# Shaping a minibinder against CopB

The target is copper resistance protein CopB from Alphaproteobacteria, and the sequence used may cover just one domain. The binding site spans several strands, the loops beside them and the target's N-terminal tail.

Target sequence: MNQAAMMPPVMDNGIYAHAVLDQFEGRVGGPDPAFRWDGQAWIGTDYDKLWLKSEGFAQGNGRVEDGQHELLYDHAISTYFDLQGGLRTDLDSGTTRNWAAFGVQGLAPLFFDLEATGYVSDQGHLAARVVASYDLLLTQRLILQPEAELNFYSKADPGRSVGSGLSDVDAGIRLRYEISRKFAPYVGVAYQGKFGQSADFARQEGETAQGVRFVFGIRSWF

Starting binder, 65 residues long: SDNAHDLMELQRQWMQLQYLYRNAPKGLLKKHIAKIMKDNQKEYKEVMKKYKKEMKELKKKHKKN

Co-folded model of the target and the binder:
Amino acid sequence: MNQAAMMPPVMDNGIYAHAVLDQFEGRVGGPDPAFRWDGQAWIGTDYDKLWLKSEGFAQGNGRVEDGQHELLYDHAISTYFDLQGGLRTDLDSGTTRNWAAFGVQGLAPLFFDLEATGYVSDQGHLAARVVASYDLLLTQRLILQPEAELNFYSKADPGRSVGSGLSDVDAGIRLRYEISRKFAPYVGVAYQGKFGQSADFARQEGETAQGVRFVFGIRSWF
Amino acid sequence: SDNAHDLMELQRQWMQLQYLYRNAPKGLLKKHIAKIMKDNQKEYKEVMKKYKKEMKELKKKHKKN
């Protein structure tokens, strides 16, 4: 088949706003049921955007954990990658922390999605977050999506229940059916693990350090 | 526009499927990838038709003003 028949459309130079709810999901079948959200919104041109990201967990006891919220300037540096810079706020039931954020997002070689962001806190501590996912098309509408998120910190922070080094991993495989390109329910399994001092903090708080849960939710584009 | 976004997503999927097709061994897997590629191209044509209609309507608006 000829690649020329699939040429990209002529894009407007106007300003557009869009949002994606990547995960809006319940997690069950493990020791601690939870609700997970992960979403983004942006406004701007093809080359320059203001980007908002938010993710976190709502636990069955009403506590909110791992609430990370970002406001970023996004600049396209190639067909496949954007640079981002801005601010991150950790805002949930734990101690609030603020970070300067610098990172990249885009489509890596071999066609997986990659986000890699570094952070510097107001106290000079470093953090990093790496997210990778892949859309494996089983049919035009049925998609198997492995995804993993890793969080790293340079220094332990008991107020956030995080330790130094690799702190936590959230990884899963989701089977998604696209009823439309804007709306897709899914089911899957997710692993959530905390390591080193982060695991110690979790156990001290009466939580499980690692677990696998059944997940179900929706993905939506606006 | 929504149609422009859909066309870009369909093209990304096409490039991924092309890569998988070229590297798949002969057999049922390769035939399955080819079927998905055919379905992708069909949807691309349908969305391209909608996109072209959208662009015509925008040009009509400019002429009226």
């Amino acid at each position: 088949m000829n690649q020329a028949a699939m040429m990209p459309p002529v894009m407007d130079n106007g300003i557009y706003a869009h949002a994606v709810l990547d995960q809006f999901e319940g997690r069950v079948g493990g020791p601690d049921p939870a609700f997970r959200w992960d979403g983004q919104a942006w406004i701007g041109t093809d080359y320059d955007k203001l980007w908002l990201k938010s993710e976190g967990f709502a636990q069955g006891n009403g506590r909110v954990e791992d609430g990370q919220h970002e406001l970023l300037y996004d600049h396209a540096i190639s067909t496949y990658f954007d640079l981002q810079g801005g601010l991150r706020t950790d805002l949930d039931s734990g101690t609030t922390r603020n970070w300067a954020a610098f990172g990249v997002q885009g489509l890596a070689p071999l066609f997986f999605d990659l986000e890699a962001t570094g952070y510097v806190s107001d106290q000079g501590h470093l953090a990093a977050r790496v997210v990778a996912s892949y859309d494996l098309l089983l049919t035009q509408r049925l998609i198997l999506q492995p995804e993993a998120e890793l969080n790293f910190y340079s220094k332990a922070d008991p107020g956030r229940s995080v330790g130094s080094g690799l702190s936590d991993v959230d990884a899963g495989i989701r089977l998604r059916y696209e009823i439309s390109r804007k709306f897709a329910p899914y089911v899957g399994v997710a692993y959530q693990g905390k390591f080193g001092q982060s695991a110690d903090f979790a156990r001290q708080e009466g939580e499980t350090a690692q677990g696998v849960r059944f997940v179900f939710g929706i993905r939506s584009w606006f | 526009s929504d149609n422009a976004h859909d066309l870009m997503e369909l093209q990304r999927q096409w490039m991924q499927l092309q890569y998988l097709y070229r590297n798949a061994p002969k057999g049922l897997l390769k035939k399955h990838i080819a079927k998905i590629m055919k379905d992708n191209q069909k949807e691309y044509k349908e969305v391209m038709k909608k996109y072209k209609k959208e662009m015509k309507e925008l040009k009509k608006k400019h002429k009226k003003n």

The binder meets the site with two helices. Each candidate alters the baseline, meaning the best design so far. Nothing here is measured: every structure and outcome comes from a structure prediction model.

## Along the first helix

Problem: What happens when the binder's first helix takes the change Leu10→Val?

Solution: Predicted affinity is higher, and this candidate becomes the baseline. Leucine rests against target Arg181, which the shorter valine only grazes. Meanwhile binder His5 gains a hydrogen bond to the Arg181 backbone, and binder Glu9 no longer sits close to the like-charged target Asp135. Less bulk may let the helix settle more comfortably.

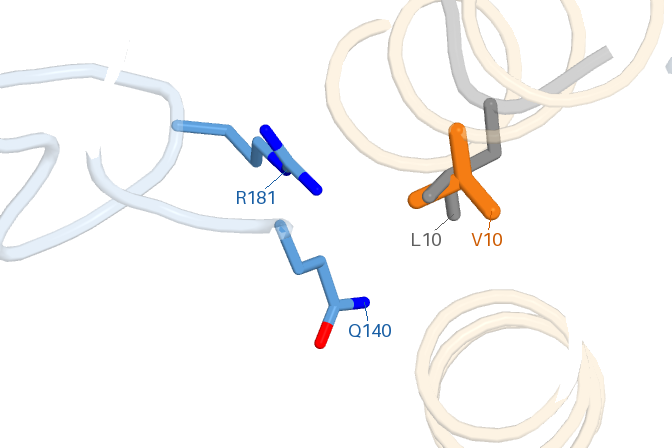
Leu10→Val near target Gln140 and Arg181, with the old side chain gray, the new one orange and target residues blue. Here and below, any dashes link polar atoms that lie close in one sampled model; only those that persist from model to model count as bonds in the text.

Problem: How does Met15→Ile, further along that helix, compare?

Solution: Predicted binding is essentially unchanged, so Met15 stays. Both side chains lie against target Phe111, and isoleucine also reaches target Gln3. Either hydrophobic residue seems able to cover the aromatic ring.

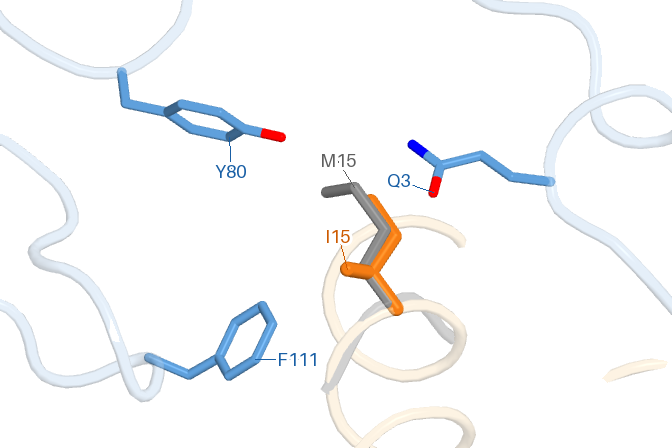
Met15→Ile with target Gln3, Tyr80 and Phe111.

Problem: What comes of pairing His5→Gln in the first helix with Asp39→Asn in the second?

Solution: The pair is predicted to destabilize the complex severely and is dropped. His5 hydrogen-bonds to target Trp221 and the Arg181 backbone, while also touching Lys182. Glutamine lies against target His18 and Trp221 without those bonds. At position 39, asparagine loses the backbone hydrogen bond to target Gln140 and most of the contact. Either loss could matter, and their effects cannot be separated.

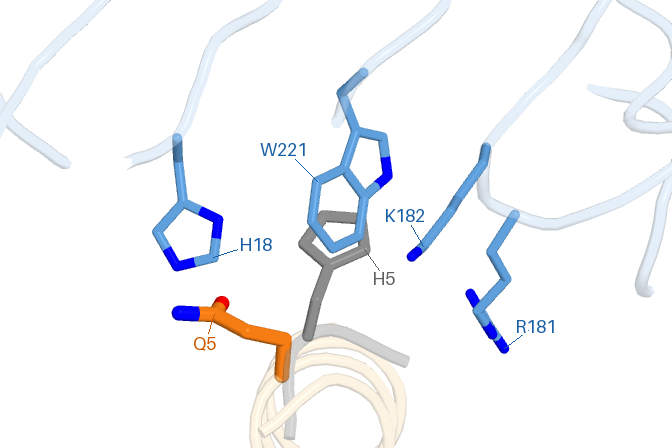
His5→Gln among target His18, Arg181, Lys182 and Trp221.

## The target's Gln140 loop and neighbouring strands

Problem: What does Ile36→Ala do in the second helix?

Solution: Predicted affinity is much lower, and the baseline stands. Isoleucine fits against target Thr139 and Gln140, whereas alanine's methyl group hardly reaches Gln140. Binder Asp39 also loses its backbone bond to Gln140, and binder Glu43 its salt bridge with target Arg141. The larger side chain probably braces the helix against this loop.

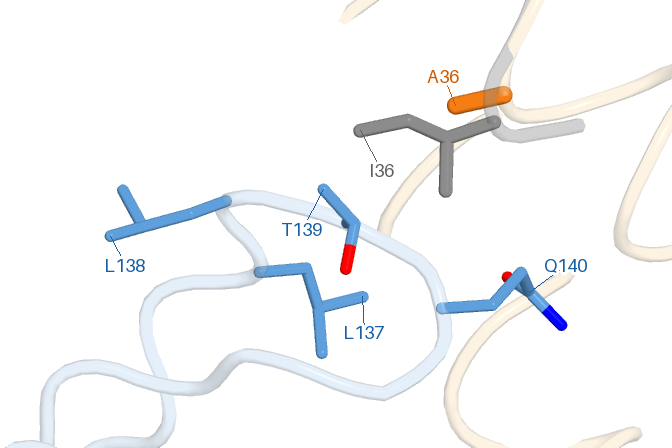
Ile36→Ala beside target Leu137, Leu138, Thr139 and Gln140.

Problem: And Glu43→Arg, two turns further on?

Solution: Predicted binding is sharply reduced, so Glu43 remains. Glutamate hydrogen-bonds to target Gln140 and forms salt bridges with target Arg141 and Arg181. Arginine makes only glancing contact with Gln140 and Arg181, and the binder shifts position. The likely cause is that attraction to a positive patch gives way to repulsion.

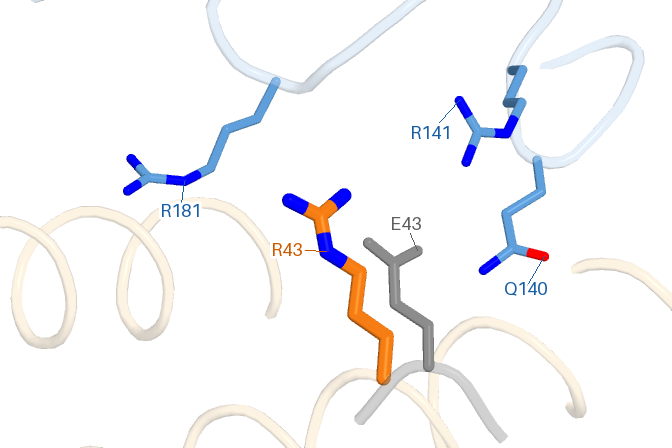
Glu43→Arg facing target Gln140, Arg141 and Arg181.

Problem: How does the first helix respond to Gln16→Phe?

Solution: This change is predicted to destabilize the complex greatly and is not kept. Glutamine touches target Phe111 and Leu137 while hydrogen-bonding to Tyr134 and the Asp135 backbone. Phenylalanine nestles among target Phe111, Tyr134, Leu136 and Leu137 but cannot make those bonds. Despite its hydrophobic surroundings, this position appears to need a side chain with polar partners.

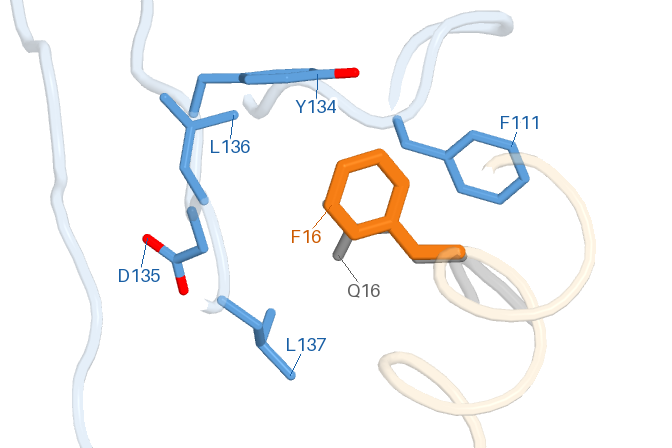
Gln16→Phe with target Phe111, Tyr134, Asp135, Leu136 and Leu137.

## The middle of the second helix

Problem: What is the effect of Tyr44→Leu?

Solution: Predicted binding is about the same, and the baseline keeps Tyr44. Tyrosine leans on target Met6 and hydrogen-bonds to the Met7 backbone, while leucine has no consistent contact with CopB. These interactions with the tail seem to contribute little, perhaps because the tail is flexible.

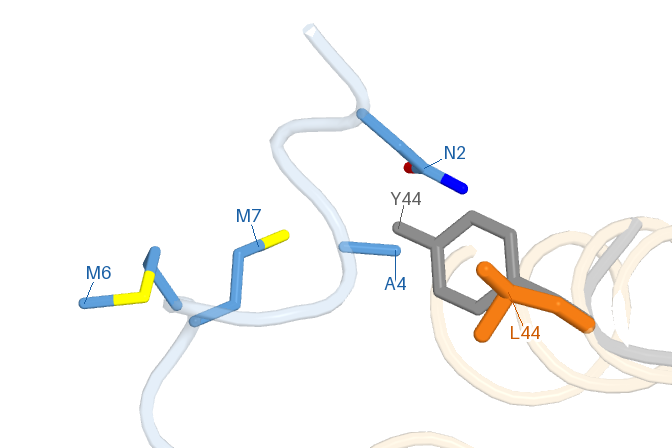
Tyr44→Leu near target Asn2, Ala4, Met6 and Met7.

Problem: Next door, how does Glu43→Gln fare?

Solution: Predicted affinity is far lower, and the change is discarded. Glutamine has nearly the same shape as glutamate, still touches target Gln140 and hydrogen-bonds to Arg181. Being neutral, however, it forms no salt bridge with target Arg141 or Arg181. Together with the arginine candidate, this suggests that the negative charge itself matters.

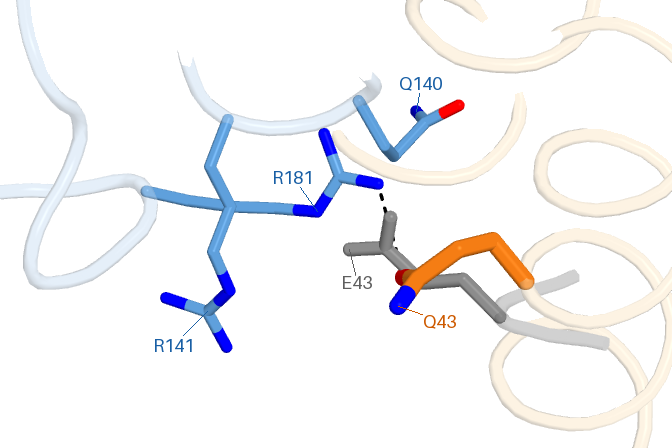
Glu43→Gln alongside target Gln140, Arg141 and Arg181.

## Around target Arg181 and Lys182

Problem: What follows from Asp2→Glu together with Trp14→Gln, both in the first helix?

Solution: The pair leaves predicted binding effectively unchanged and is not adopted. Glu2 keeps the contact and backbone hydrogen bond that aspartate makes with target Lys182. Gln14 lies against target Met6, as tryptophan does. Binder Asn40 gains a hydrogen bond to target Arg181, with no evident net benefit.

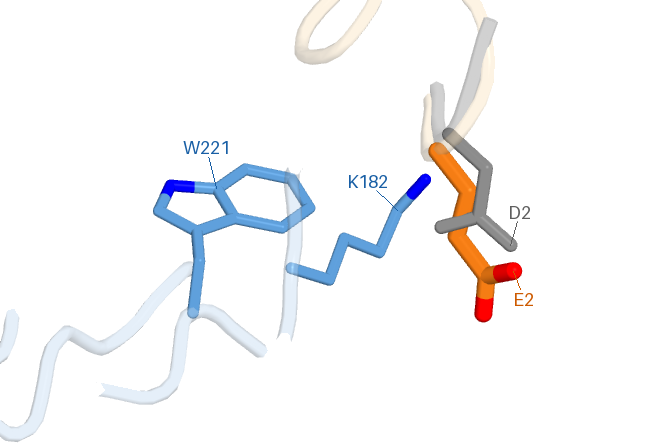
Asp2→Glu next to target Lys182 and Trp221.

Problem: What does Asp2→Glu do alone?

Solution: Again predicted binding is about unchanged, so Asp2 stays. The longer acid meets target Lys182 in the same way. Since this change is neutral by itself, the previous candidate also suggests that the large ring of binder Trp14 is dispensable.

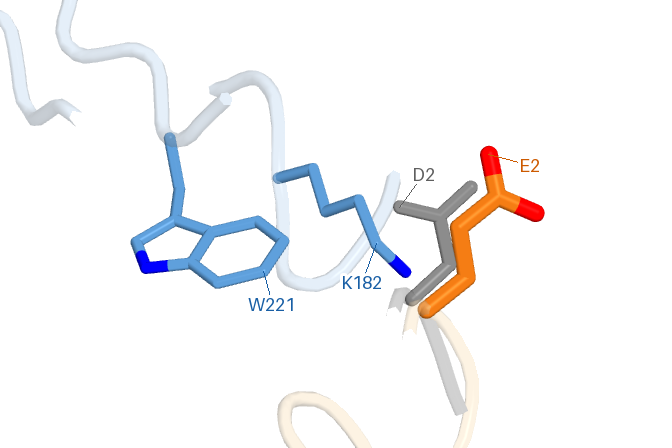
Asp2→Glu as a single change, with target Lys182 and Trp221.

Problem: How do Asp6→Ile and Gln13→Glu act together in the first helix?

Solution: Predicted binding is improved, and both changes enter the baseline. Isoleucine gives up aspartate's salt bridge with target Lys182, but keeps its contact with Arg181 and adds one with Trp221. Glu13 still touches target Leu137 and turns glutamine's hydrogen bond with Arg181 into a salt bridge. Binder Asp2 now pairs its charge with Lys182, and binder His5 bonds to target His18 instead of the Arg181 backbone. Hydrophobic cover and charge pairing are both plausible contributors, but neither change is tested alone.

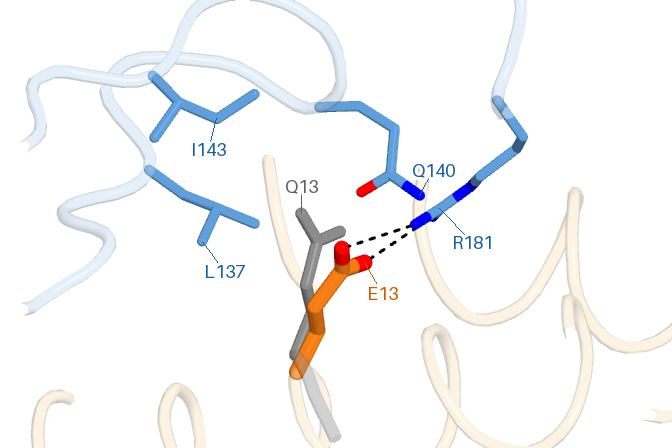
Gln13→Glu among target Leu137, Gln140, Ile143 and Arg181.

## The target's Leu137 strand and the surrounding loops

Problem: Where does Leu17→Lys in the first helix leave the design?

Solution: Predicted affinity is much lower, so Leu17 is retained. Leucine only brushes target Leu137, and lysine actually makes fuller contact, so the contacts do not explain the result. Placing a charge beside a hydrophobic residue may be costly, or leucine may support the binder's own fold.

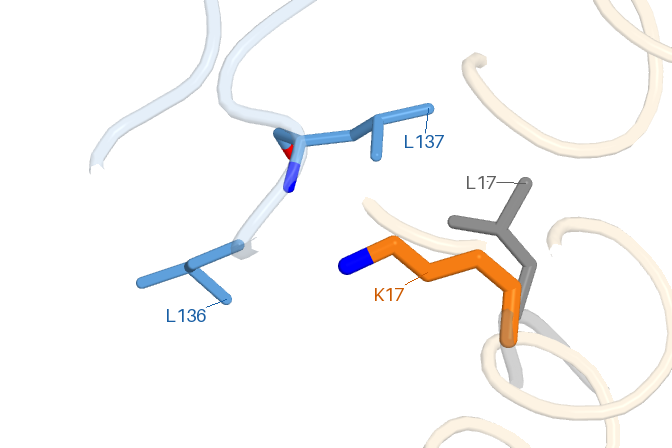
Leu17→Lys beside target Leu136 and Leu137.

Problem: What about Asp2→Lys in the first helix combined with Asp39→Pro in the second?

Solution: Together they are predicted to destabilize the complex markedly, and neither is kept. Lys2 still touches target Trp221, but replaces the salt bridge to target Lys182 with a close approach of like charges. Pro39 keeps contact with target Gln140 and gains a backbone hydrogen bond to it, though proline tends to distort helices. Repulsion, distortion or both could be responsible.

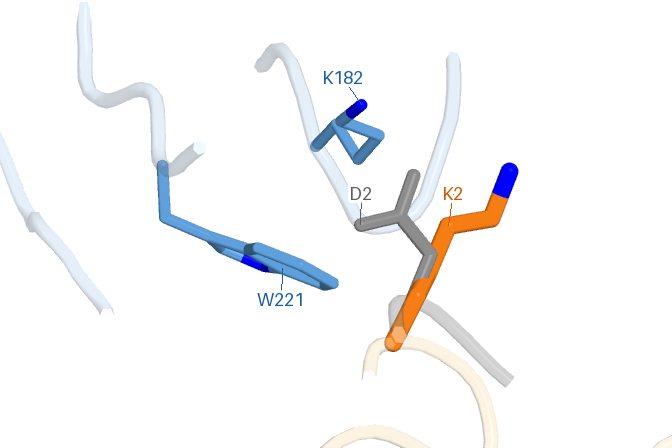
Asp2→Lys near target Lys182 and Trp221.

Problem: How does Gln16→Arg compare with the baseline?

Solution: Predicted binding is roughly unchanged, and Gln16 stays. Arginine loses the hydrogen bonds to target Tyr134 and the Asp135 backbone, but bonds to the Phe111 backbone and forms a salt bridge with Asp113. It still lies against Phe111 and Tyr134. Unlike phenylalanine, it finds new polar partners, which may explain why it is tolerated.

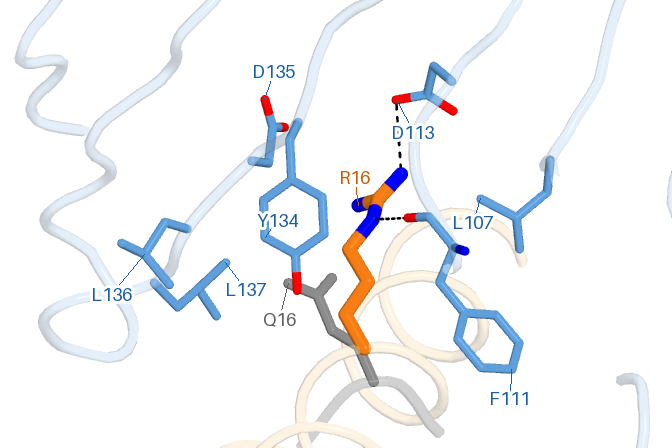
Gln16→Arg with target Phe111, Asp113, Tyr134 and Asp135.

Problem: What does Glu43→Pro do to the design?

Solution: Predicted binding is drastically reduced, and the baseline holds. The model cannot place this binder with confidence, so no new contacts can be described. Proline cannot supply glutamate's hydrogen bond to target Gln140 or its salt bridge with Arg181, and it may also bend the second helix.

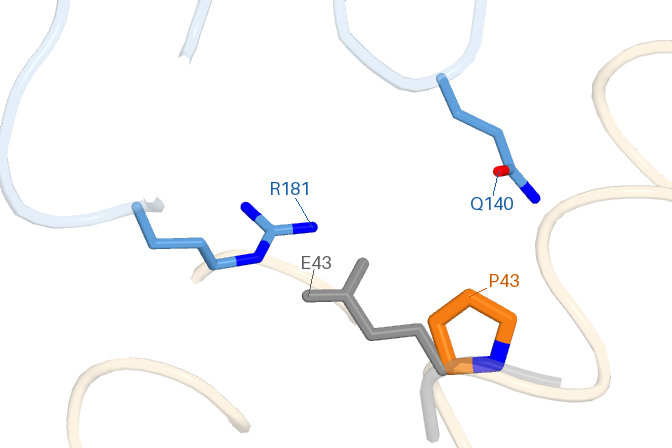
Glu43→Pro with target Gln140 and Arg181.

## The whole complex

The best design overall carries Asp6→Ile, Leu10→Val and Gln13→Glu. Its predicted affinity is much higher than that of the starting binder, and its interface is modelled with confidence.

Final sequence: SDNAHILMEVQREWMQLQYLYRNAPKGLLKKHIAKIMKDNQKEYKEVMKKYKKEMKELKKKHKKN

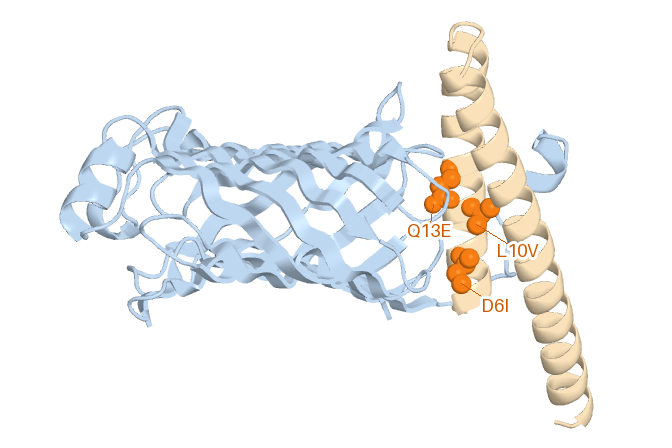
The final complex, with the target pale blue, the binder pale orange and the side chains that differ from the start as orange spheres.

## What CopB wants from a binder

The predictions favor negative charge facing target Arg181. The clearest case is binder Glu43, where positive, neutral and proline replacements all fare far worse. Binder Glu9 and Glu13 also pair with Arg181 in the final model, and either acid serves at position 2, beside target Lys182.

They also favor carefully sized hydrophobic side chains on the binder: isoleucine over alanine at 36, valine over leucine at 10, and methionine or isoleucine at 15. Ile6 against target Trp221 is favored in combination with Glu13. Position 16 appears to need a hydrogen-bonding side chain, such as glutamine or arginine. Binder Trp14 and Tyr44, which face the target's tail, look more forgiving.

The predictions argue against removing the charge at 43, trimming 36 to alanine, and placing phenylalanine at 16 or lysine at 17. Keeping binder Asp2 or Glu2, His5 and Asp39 is prudent, although the evidence against their replacements comes only from paired changes.